Designing a minibinder against ThiS

The surface that this binder covers on ThiS, a thiamine biosynthesis protein from Oleispira, consists of a strand near the C-terminus and a neighbouring patch of valine, phenylalanine and proline, bordered by charged and polar side chains.

The target sequence is: MKISINGISYEVDSSSSITQALEESNRSLAKQNNDQPNEQRKPNDFVIALNQTFVPRSQYSSTQLQDNDVIELLSPMAGG

The starting binder, 78 residues long, is: GWSVSVYDENGNEVAYAEAELAERASGEPVTVFEFEDKNGEVPLVVAVPPYMTEASLRRVRDEVAAFYPGHTVEIYEN

This is the structural model for those sequences.
């Protein structure tokens, strides 16, 4: 199934959670960099919204995705 | 910065959040309250525009009250 993370589409397994989709996106980004190590986006480093609704952190691994779901990762700002 | 404490009917604090400034993918800032319970879990997240206004405070209070019915909500600075 297809989902987007921060405006970029990814193909993920149809049983994917938010956590699993982010892991798949990391693998896709690593392949674009010729398998060189890069920054891995870890779920707990972000505040996550699914289809414009914020998801509590305790639910990242248990929230199942649907086809065409839209994930937004928000980065905490330094000093705040 | 802003803090929110949630108390049960016996006066025990059951959840707490501090305002955190976060950045959307677009670069737009947002103020986020992630409510941590005594088990270290975060069952509730409330987000408002940056710069706390009366409307933002009211929205935070309303969303917290909906998630924690019958609880006392205290919103305070520092």
């Amino acid at each position: 199934m297809k989902i987007s993370i921060n405006g970029i589409s990814y193909e993920v397994d149809s049983s994917s959670s938010i956590t699993q989709a982010l892991e798949e996106s990391n693998r896709s980004l690593a392949k674009q960099n010729n398998d060189q190590p890069n920054e891995q986006r870890k779920p707990n480093d972000f505040v996550i919204a699914l289809n414009q609704t914020f998801v509590p952190r305790s639910q990242y691994s248990s929230t199942q995705l649907q086809d065409n779901d839209v994930i937004e990762l928000l980065s905490p700002m330094a000093g705040g | 910065g802003w803090s929110v404490s949630v108390y049960d009917e016996n006066g025990n604090e059951v959840a707490y959040a501090e305002a955190e400034l976060a950045e959307r993918a677009s670069g737009e800032p947002v103020t986020v309250f992630e409510f941590e319970d005594k088990n270290g879990e975060v069952p509730l997240v409330v987000a408002v525009p940056p710069y706390m206004t009366e409307a933002s405070l009211r929205r935070v209070r309303d969303e917290v009250a909906a998630f924690y019915p019958g609880h006392t909500v205290e919103i305070y600075e520092n």

The binder's third strand pairs with the backbone of target Ser75 and Met77. Its fourth and fifth strands cover target Val47, Phe54 and Pro56, and salt bridges reach target Glu72 and Arg57. All structures and outcomes here are computed, and none has been checked by experiment. Each design makes one or more replacements in the parent, meaning the best design so far, and they carry forward only if it becomes the new parent.

1. What does A65R do, given that Ala65 sits in the binder's helix and has no steady contact with the target? The replacement is predicted to be harmless, with no real gain, so the parent stays. Arg65 finds no lasting partner either, which probably explains why its added length and charge matter so little.

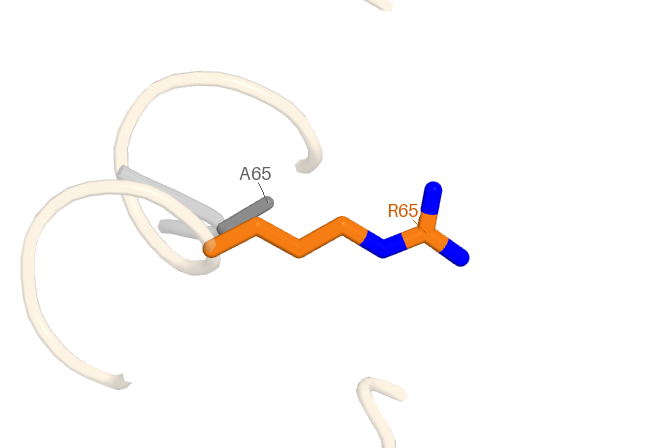
A65R is shown with the old side chain gray and the new one orange; target residues, blue in the close-ups, are too distant to be drawn here. These views use one predicted model apiece and draw its polar contacts as dashes; the discussion ignores those that don't recur across predictions.

2. Binder Glu34, on the fourth strand, lies against target Arg57 and forms a salt bridge with it, so what follows from E34R? The design is far inferior by the score and is dropped. The binder can no longer be placed reliably on the target. A likely reason is that an attraction has become a repulsion between two arginines.

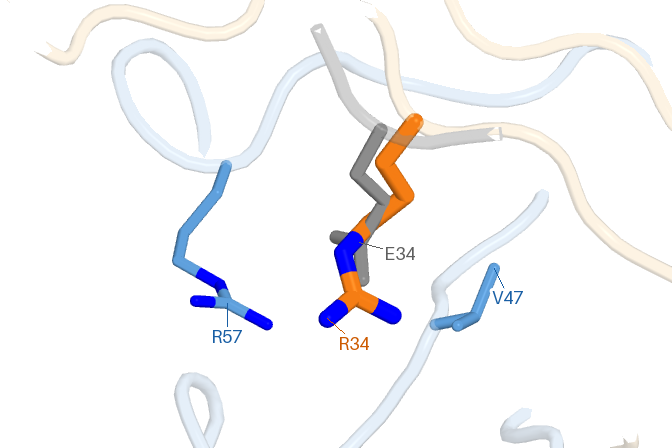
E34R is shown with target Val47 and Arg57.

3. What about E23L, where the binder's third-strand glutamate shares a backbone hydrogen bond with target Ser75 and rests on Met77? The modelled interface improves, and this design becomes the parent. Leu23 makes the same contacts, so the gain may lie in their quality: a nonpolar side chain is a more natural neighbour for methionine than a charged one.

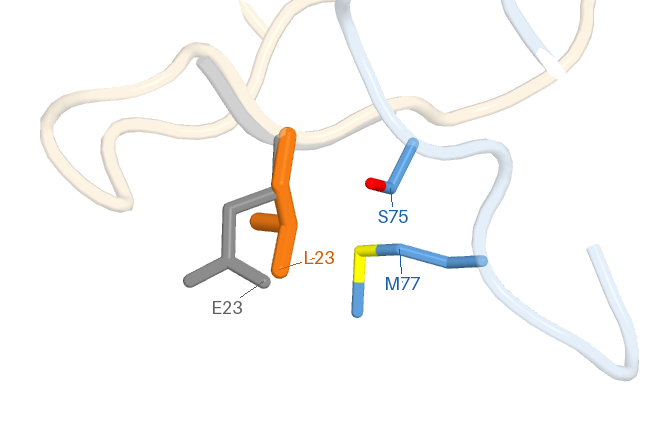
E23L appears beside target Ser75 and Met77.

4. How does N12D/L23E fare, changing binder Asn12, a loop residue with no steady target contact, along with Leu23, which meets target Ser75 and Met77? It comes out behind in the prediction, and the parent stands. Asp12 stays out of contact and Glu23 keeps both partners, but binder Ala25 no longer rests against target Glu72. Undoing the previous gain could explain the loss, although a contribution from Asp12 cannot be excluded.

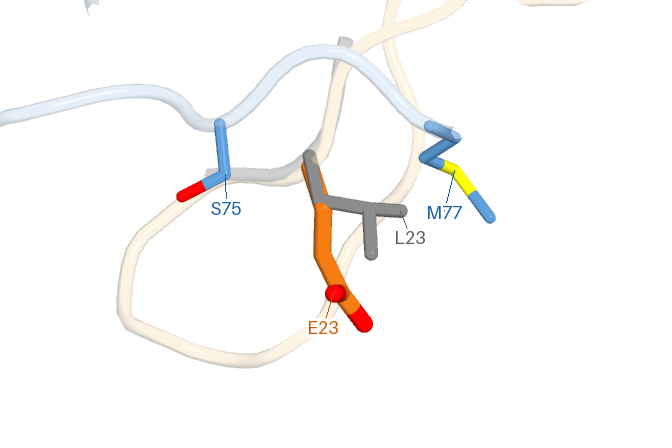
L23E is drawn with target Ser75 and Met77.

5. Does side-chain shape matter in L23I, where binder Leu23 pairs with the backbone of target Ser75 and leans on Met77? The two designs are about level by the score, so leucine stays. Ile23 preserves both interactions, suggesting that this site cares little where a nonpolar side chain of this size branches.

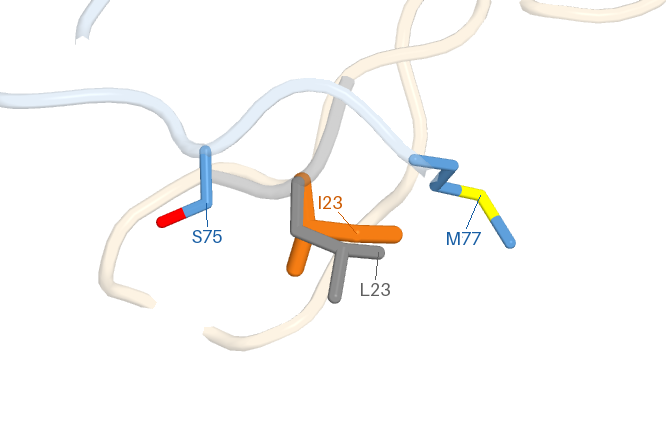
L23I is seen next to target Ser75 and Met77.

6. What happens with E34S, which puts a small neutral residue in place of the binder glutamate bridging to target Arg57? The modelled interface deteriorates sharply, and Glu34 is retained. Ser34 only grazes Arg57. Since serine brings no positive charge, repulsion alone cannot explain both results at this position; the reach and negative charge of glutamate appear valuable in themselves.

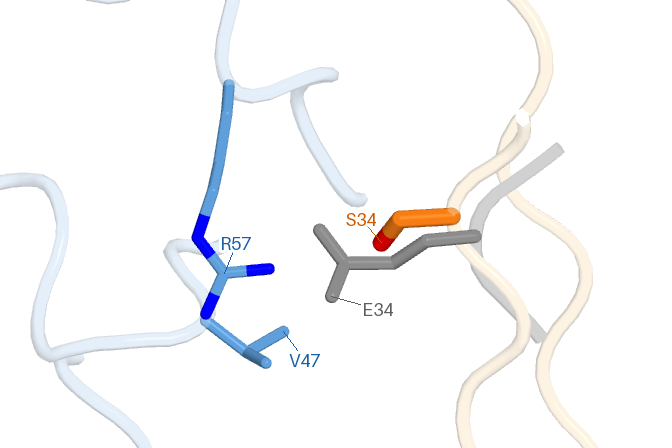
E34S is shown near target Val47 and Arg57.

7. Binder Leu21, on the third strand, lies against target Met77 and shares a backbone hydrogen bond with it, so how does L21F compare? It is predicted to impair binding and is set aside. Phe21 keeps both interactions, so the contacts do not explain the loss. Perhaps a rigid ring fits here less comfortably than leucine.

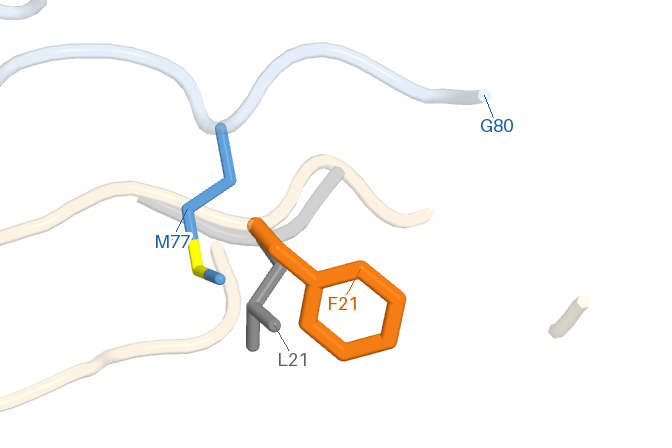
L21F appears with target Met77 and Gly80.

8. What is the effect of E41D, which shortens a binder loop residue resting on target Ser58? Predicted binding is essentially unchanged, and the parent remains. Asp41 hardly reaches Ser58, which suggests that the original contact contributes little.

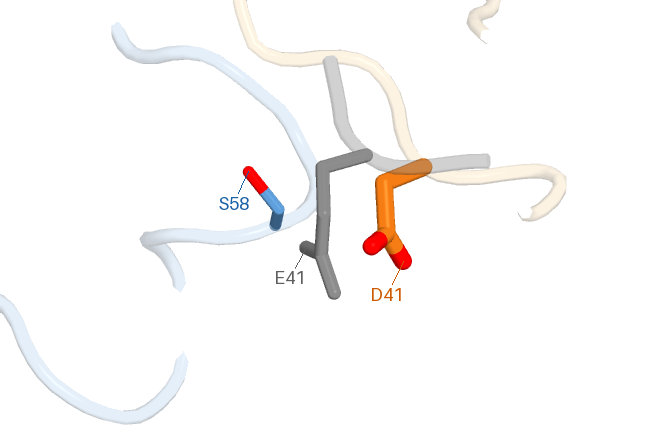
E41D is drawn beside target Ser58.

9. What comes of L44M/V45K on the binder's fifth strand, where Leu44 brushes target Pro56 and Val45 sits against Phe54 and Pro56? The pair is predicted to be very harmful and is discarded. No dependable arrangement of the complex emerges. Burying lysine's charge against nonpolar rings is a plausible cause, but neither replacement is tested alone.

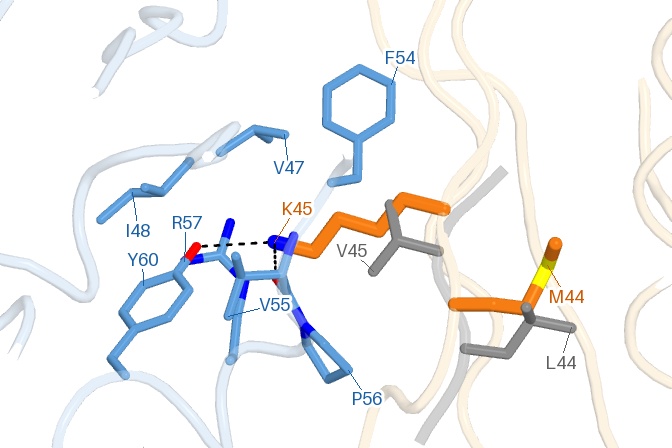
L44M/V45K is shown among target residues including Val47, Phe54, Pro56 and Arg57.

10. Binder Ala47, also on the fifth strand, touches target Phe54, so what does a second aromatic ring do in A47F? This design falls far behind in the prediction, and alanine stays. The binder's position on the target becomes uncertain. Two phenylalanines can pack well together when there is room, but this gap may admit little more than a methyl group.

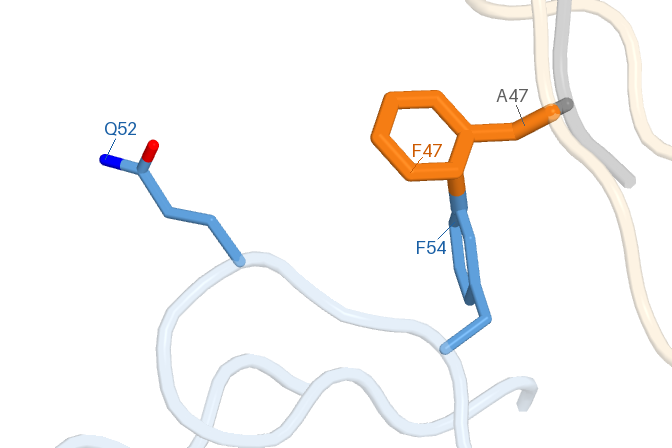
A47F is seen with target Gln52 and Phe54.

11. How does P43M turn out, at the start of the binder's fifth strand, where proline lightly touches target Pro56, Ser58 and Gln59? It is superior by the score and becomes the parent. Met43 touches those residues just as lightly, but neighbouring binder Val42 gains packing against target Pro56 and Arg57. The benefit may be indirect, with the removal of proline's backbone constraint letting the adjacent loop settle closer.

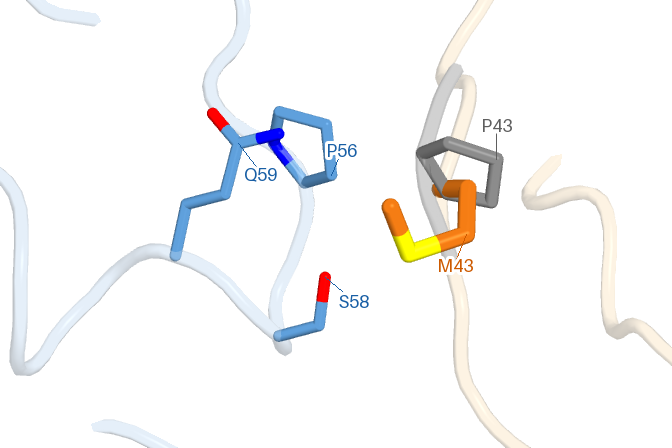
P43M appears alongside target Pro56, Ser58 and Gln59.

12. What should we expect of A22S/V42N, when binder Ala22 skims target Leu74 through Met77, and binder Val42 rests on target Pro56 and Arg57 while hydrogen bonding through its backbone to Ser58? The pair is predicted to impair binding severely and is not kept. The model yields no trustworthy placement for the binder. Both replacements add polar groups that may be costly to bury, and their effects cannot be separated.

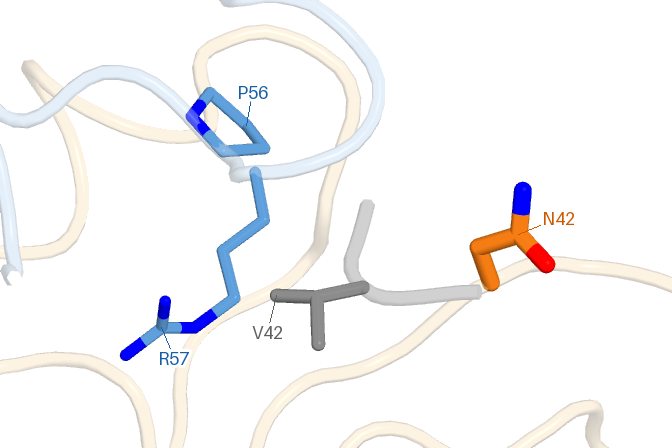
V42N is shown with target Pro56 and Arg57, the variant overlaid on the parent's pose.

13. What does D62R bring, reversing the charge of a binder helix residue with no steady target contact? The modelled interface deteriorates greatly, so Asp62 stays. Arg62 makes no steady contact either, yet the binder shifts, and its Val42 loses the packing on target Pro56 and Arg57 and a backbone hydrogen bond to Ser58. Direct contacts do not explain the shift; altered charge interactions within the binder might.

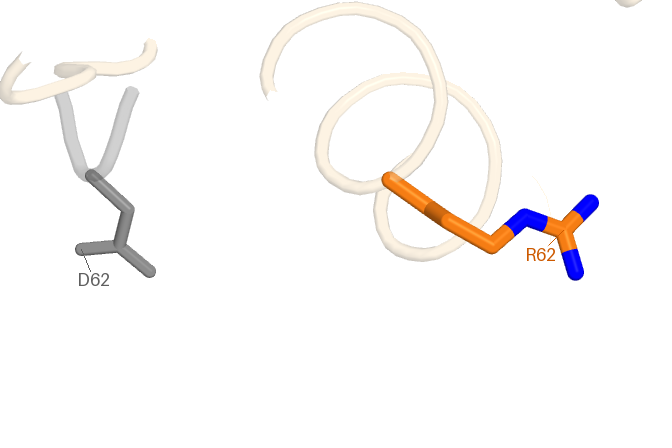
D62R is shown with the parent overlaid on the new pose and no target residue near enough to draw.

14. Where does A22F/L23E lead, given that binder Ala22 only skims target Leu74 through Met77, while Leu23 pairs with target Ser75 and rests on Met77? It comes out ahead in the prediction, and both replacements pass into the new parent. Phe22 lies against target Val47, Leu74, Ser75 and Pro76, Glu23 keeps the contacts of leucine, and binder Pro29 now meets target Met77. Since glutamate is the poorer choice at position 23 in the earlier comparison, the ring plausibly helps by filling spare space, though A22F is never tested alone.

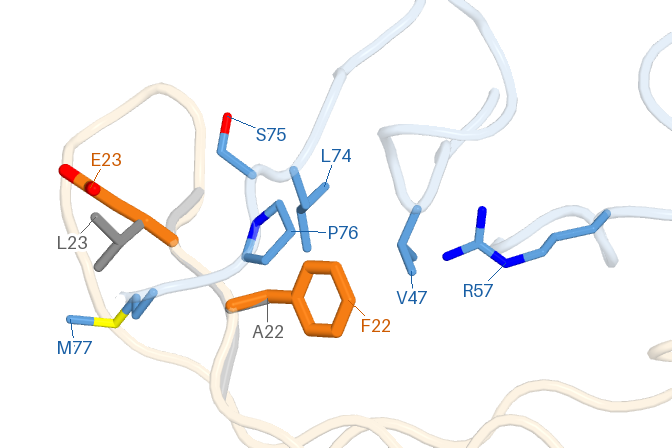
A22F/L23E is drawn with target Val47, Arg57, Leu74, Ser75, Pro76 and Met77.

15. What results from L21A/V45A, which trims binder Leu21, the partner of target Met77, and binder Val45, which covers target Phe54 and Pro56? By the score it is far inferior, and the parent is unchanged. The prediction cannot settle on a bound arrangement. Lost nonpolar packing is a reasonable explanation, but the share belonging to each site is unknown.

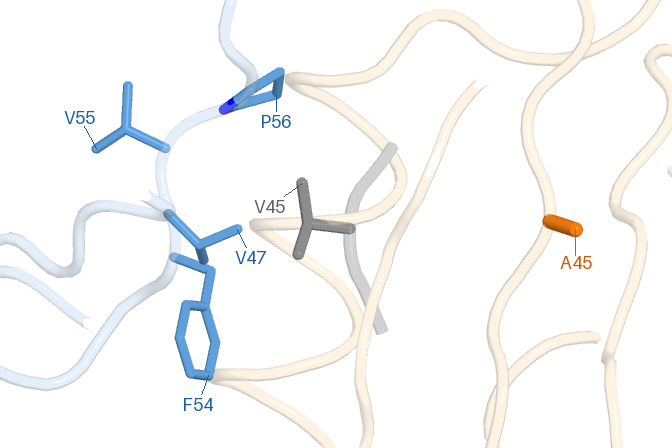
V45A is shown with target Val47, Phe54, Val55 and Pro56, the variant superimposed on the parent's pose.

16. How does the design respond to R59E, a charge reversal in the binder's helix where arginine has no lasting target contact? The replacement is predicted to be very harmful, and Arg59 is kept. The binder has no convincing position on the target, a result the interface contacts do not explain. Arg59 may support the binder's own fold, or extra negative charge may be unfavorable near an acidic target.

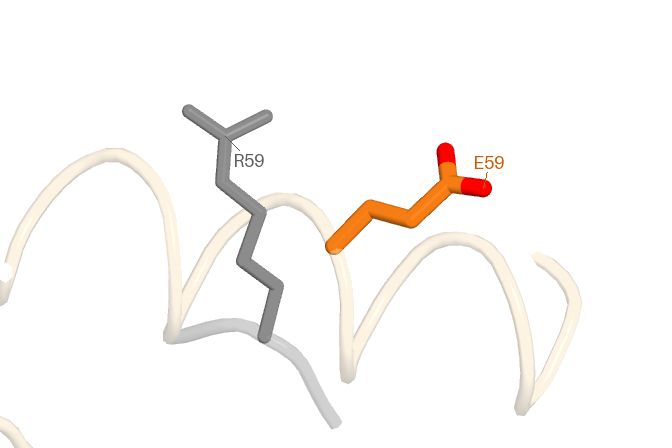
R59E is shown with the variant laid over the parent's pose and no target residue within drawing range.

17. What of E34P/A47L, when binder Glu34 touches target Val47 and bridges to Arg57, and binder Ala47 sits against target Phe54? It lands far behind in the prediction and is dropped. No reliable complex is found. Proline removes the charge and suits a strand poorly, while leucine may crowd Phe54. Either could suffice, judging by the single replacements at these positions.

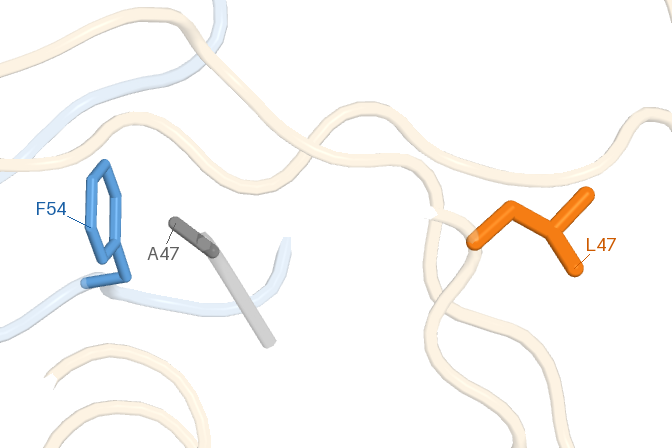
A47L appears with target Phe54, the variant placed on the parent's pose.

18. How does F22R/A25G compare, where binder Phe22 covers target Val47 and Leu74 through Pro76, and binder loop residue Ala25 touches target Asn6 and Glu72, with a backbone hydrogen bond to the latter? The modelled interface deteriorates, and the parent stands. Arg22 keeps the packing partners and hydrogen bonds to the backbone of target Asp45 and Leu74, but brings its charge close to target Arg57. Gly25 keeps only its backbone hydrogen bond, while binder Val30 gains contact with target Leu74. Repulsion, the lost alanine packing or both may outweigh the new contacts.

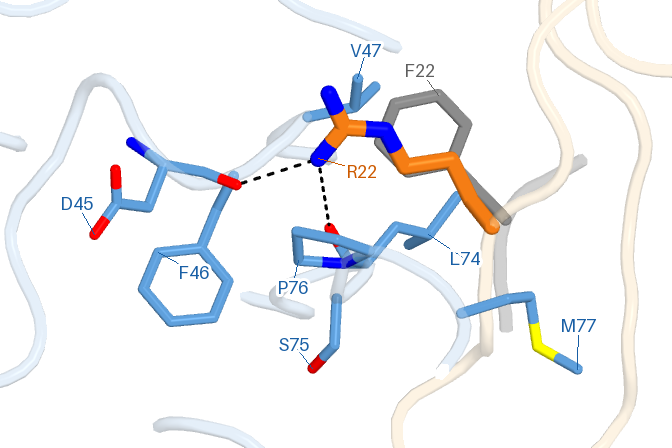
F22R is shown among target residues including Asp45, Val47, Leu74 and Pro76.

The best design overall is design 14, with the sequence: GWSVSVYDENGNEVAYAEAELFERASGEPVTVFEFEDKNGEVMLVVAVPPYMTEASLRRVRDEVAAFYPGHTVEIYEN

It differs from the start by A22F/P43M, since position 23 has returned to glutamate. It is far superior to the starting binder by the score, and its interface is predicted with confidence.

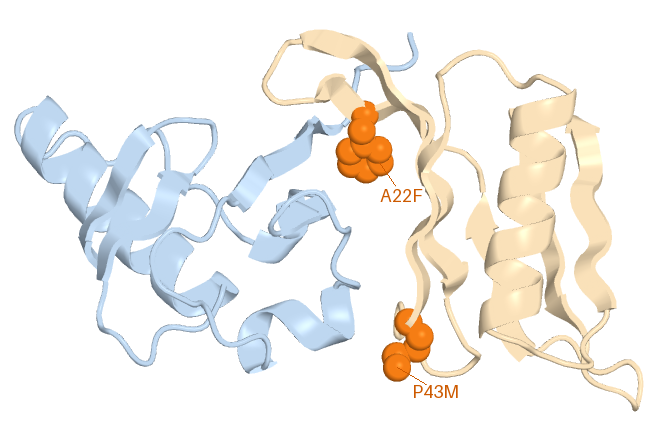
The whole final complex is shown with the target pale blue, the binder pale orange and the side chains changed by A22F/P43M as orange spheres.

What, then, does this target want from a binder? The predictions favor a strand whose positions 21 and 23 pair with the backbone of target Met77 and Ser75. Leucine is preferred to phenylalanine at binder position 21, and the best design places an aromatic ring at 22, over target Val47, Leu74 and Pro76. Position 23 accepts glutamate, although leucine and isoleucine do better beside Ala22; neither is tried beside Phe22.

Elsewhere, the predictions favor glutamate at binder position 34 to meet target Arg57, a small side chain at 47 against target Phe54, and methionine over proline at 43. Compact nonpolar valines appear to suit binder positions 42 and 45 around target Pro56, though that evidence comes from paired replacements. Binder Arg24 bridges to target Glu72 and binder Val32 covers target Val47, but neither is varied.

The predictions disfavor losing the acid at 34, adding bulk at 47 and, less certainly, trimming the nonpolar contacts or making them polar. They also disfavor charge reversals at binder Arg59 and Asp62, even though neither residue steadily touches the target.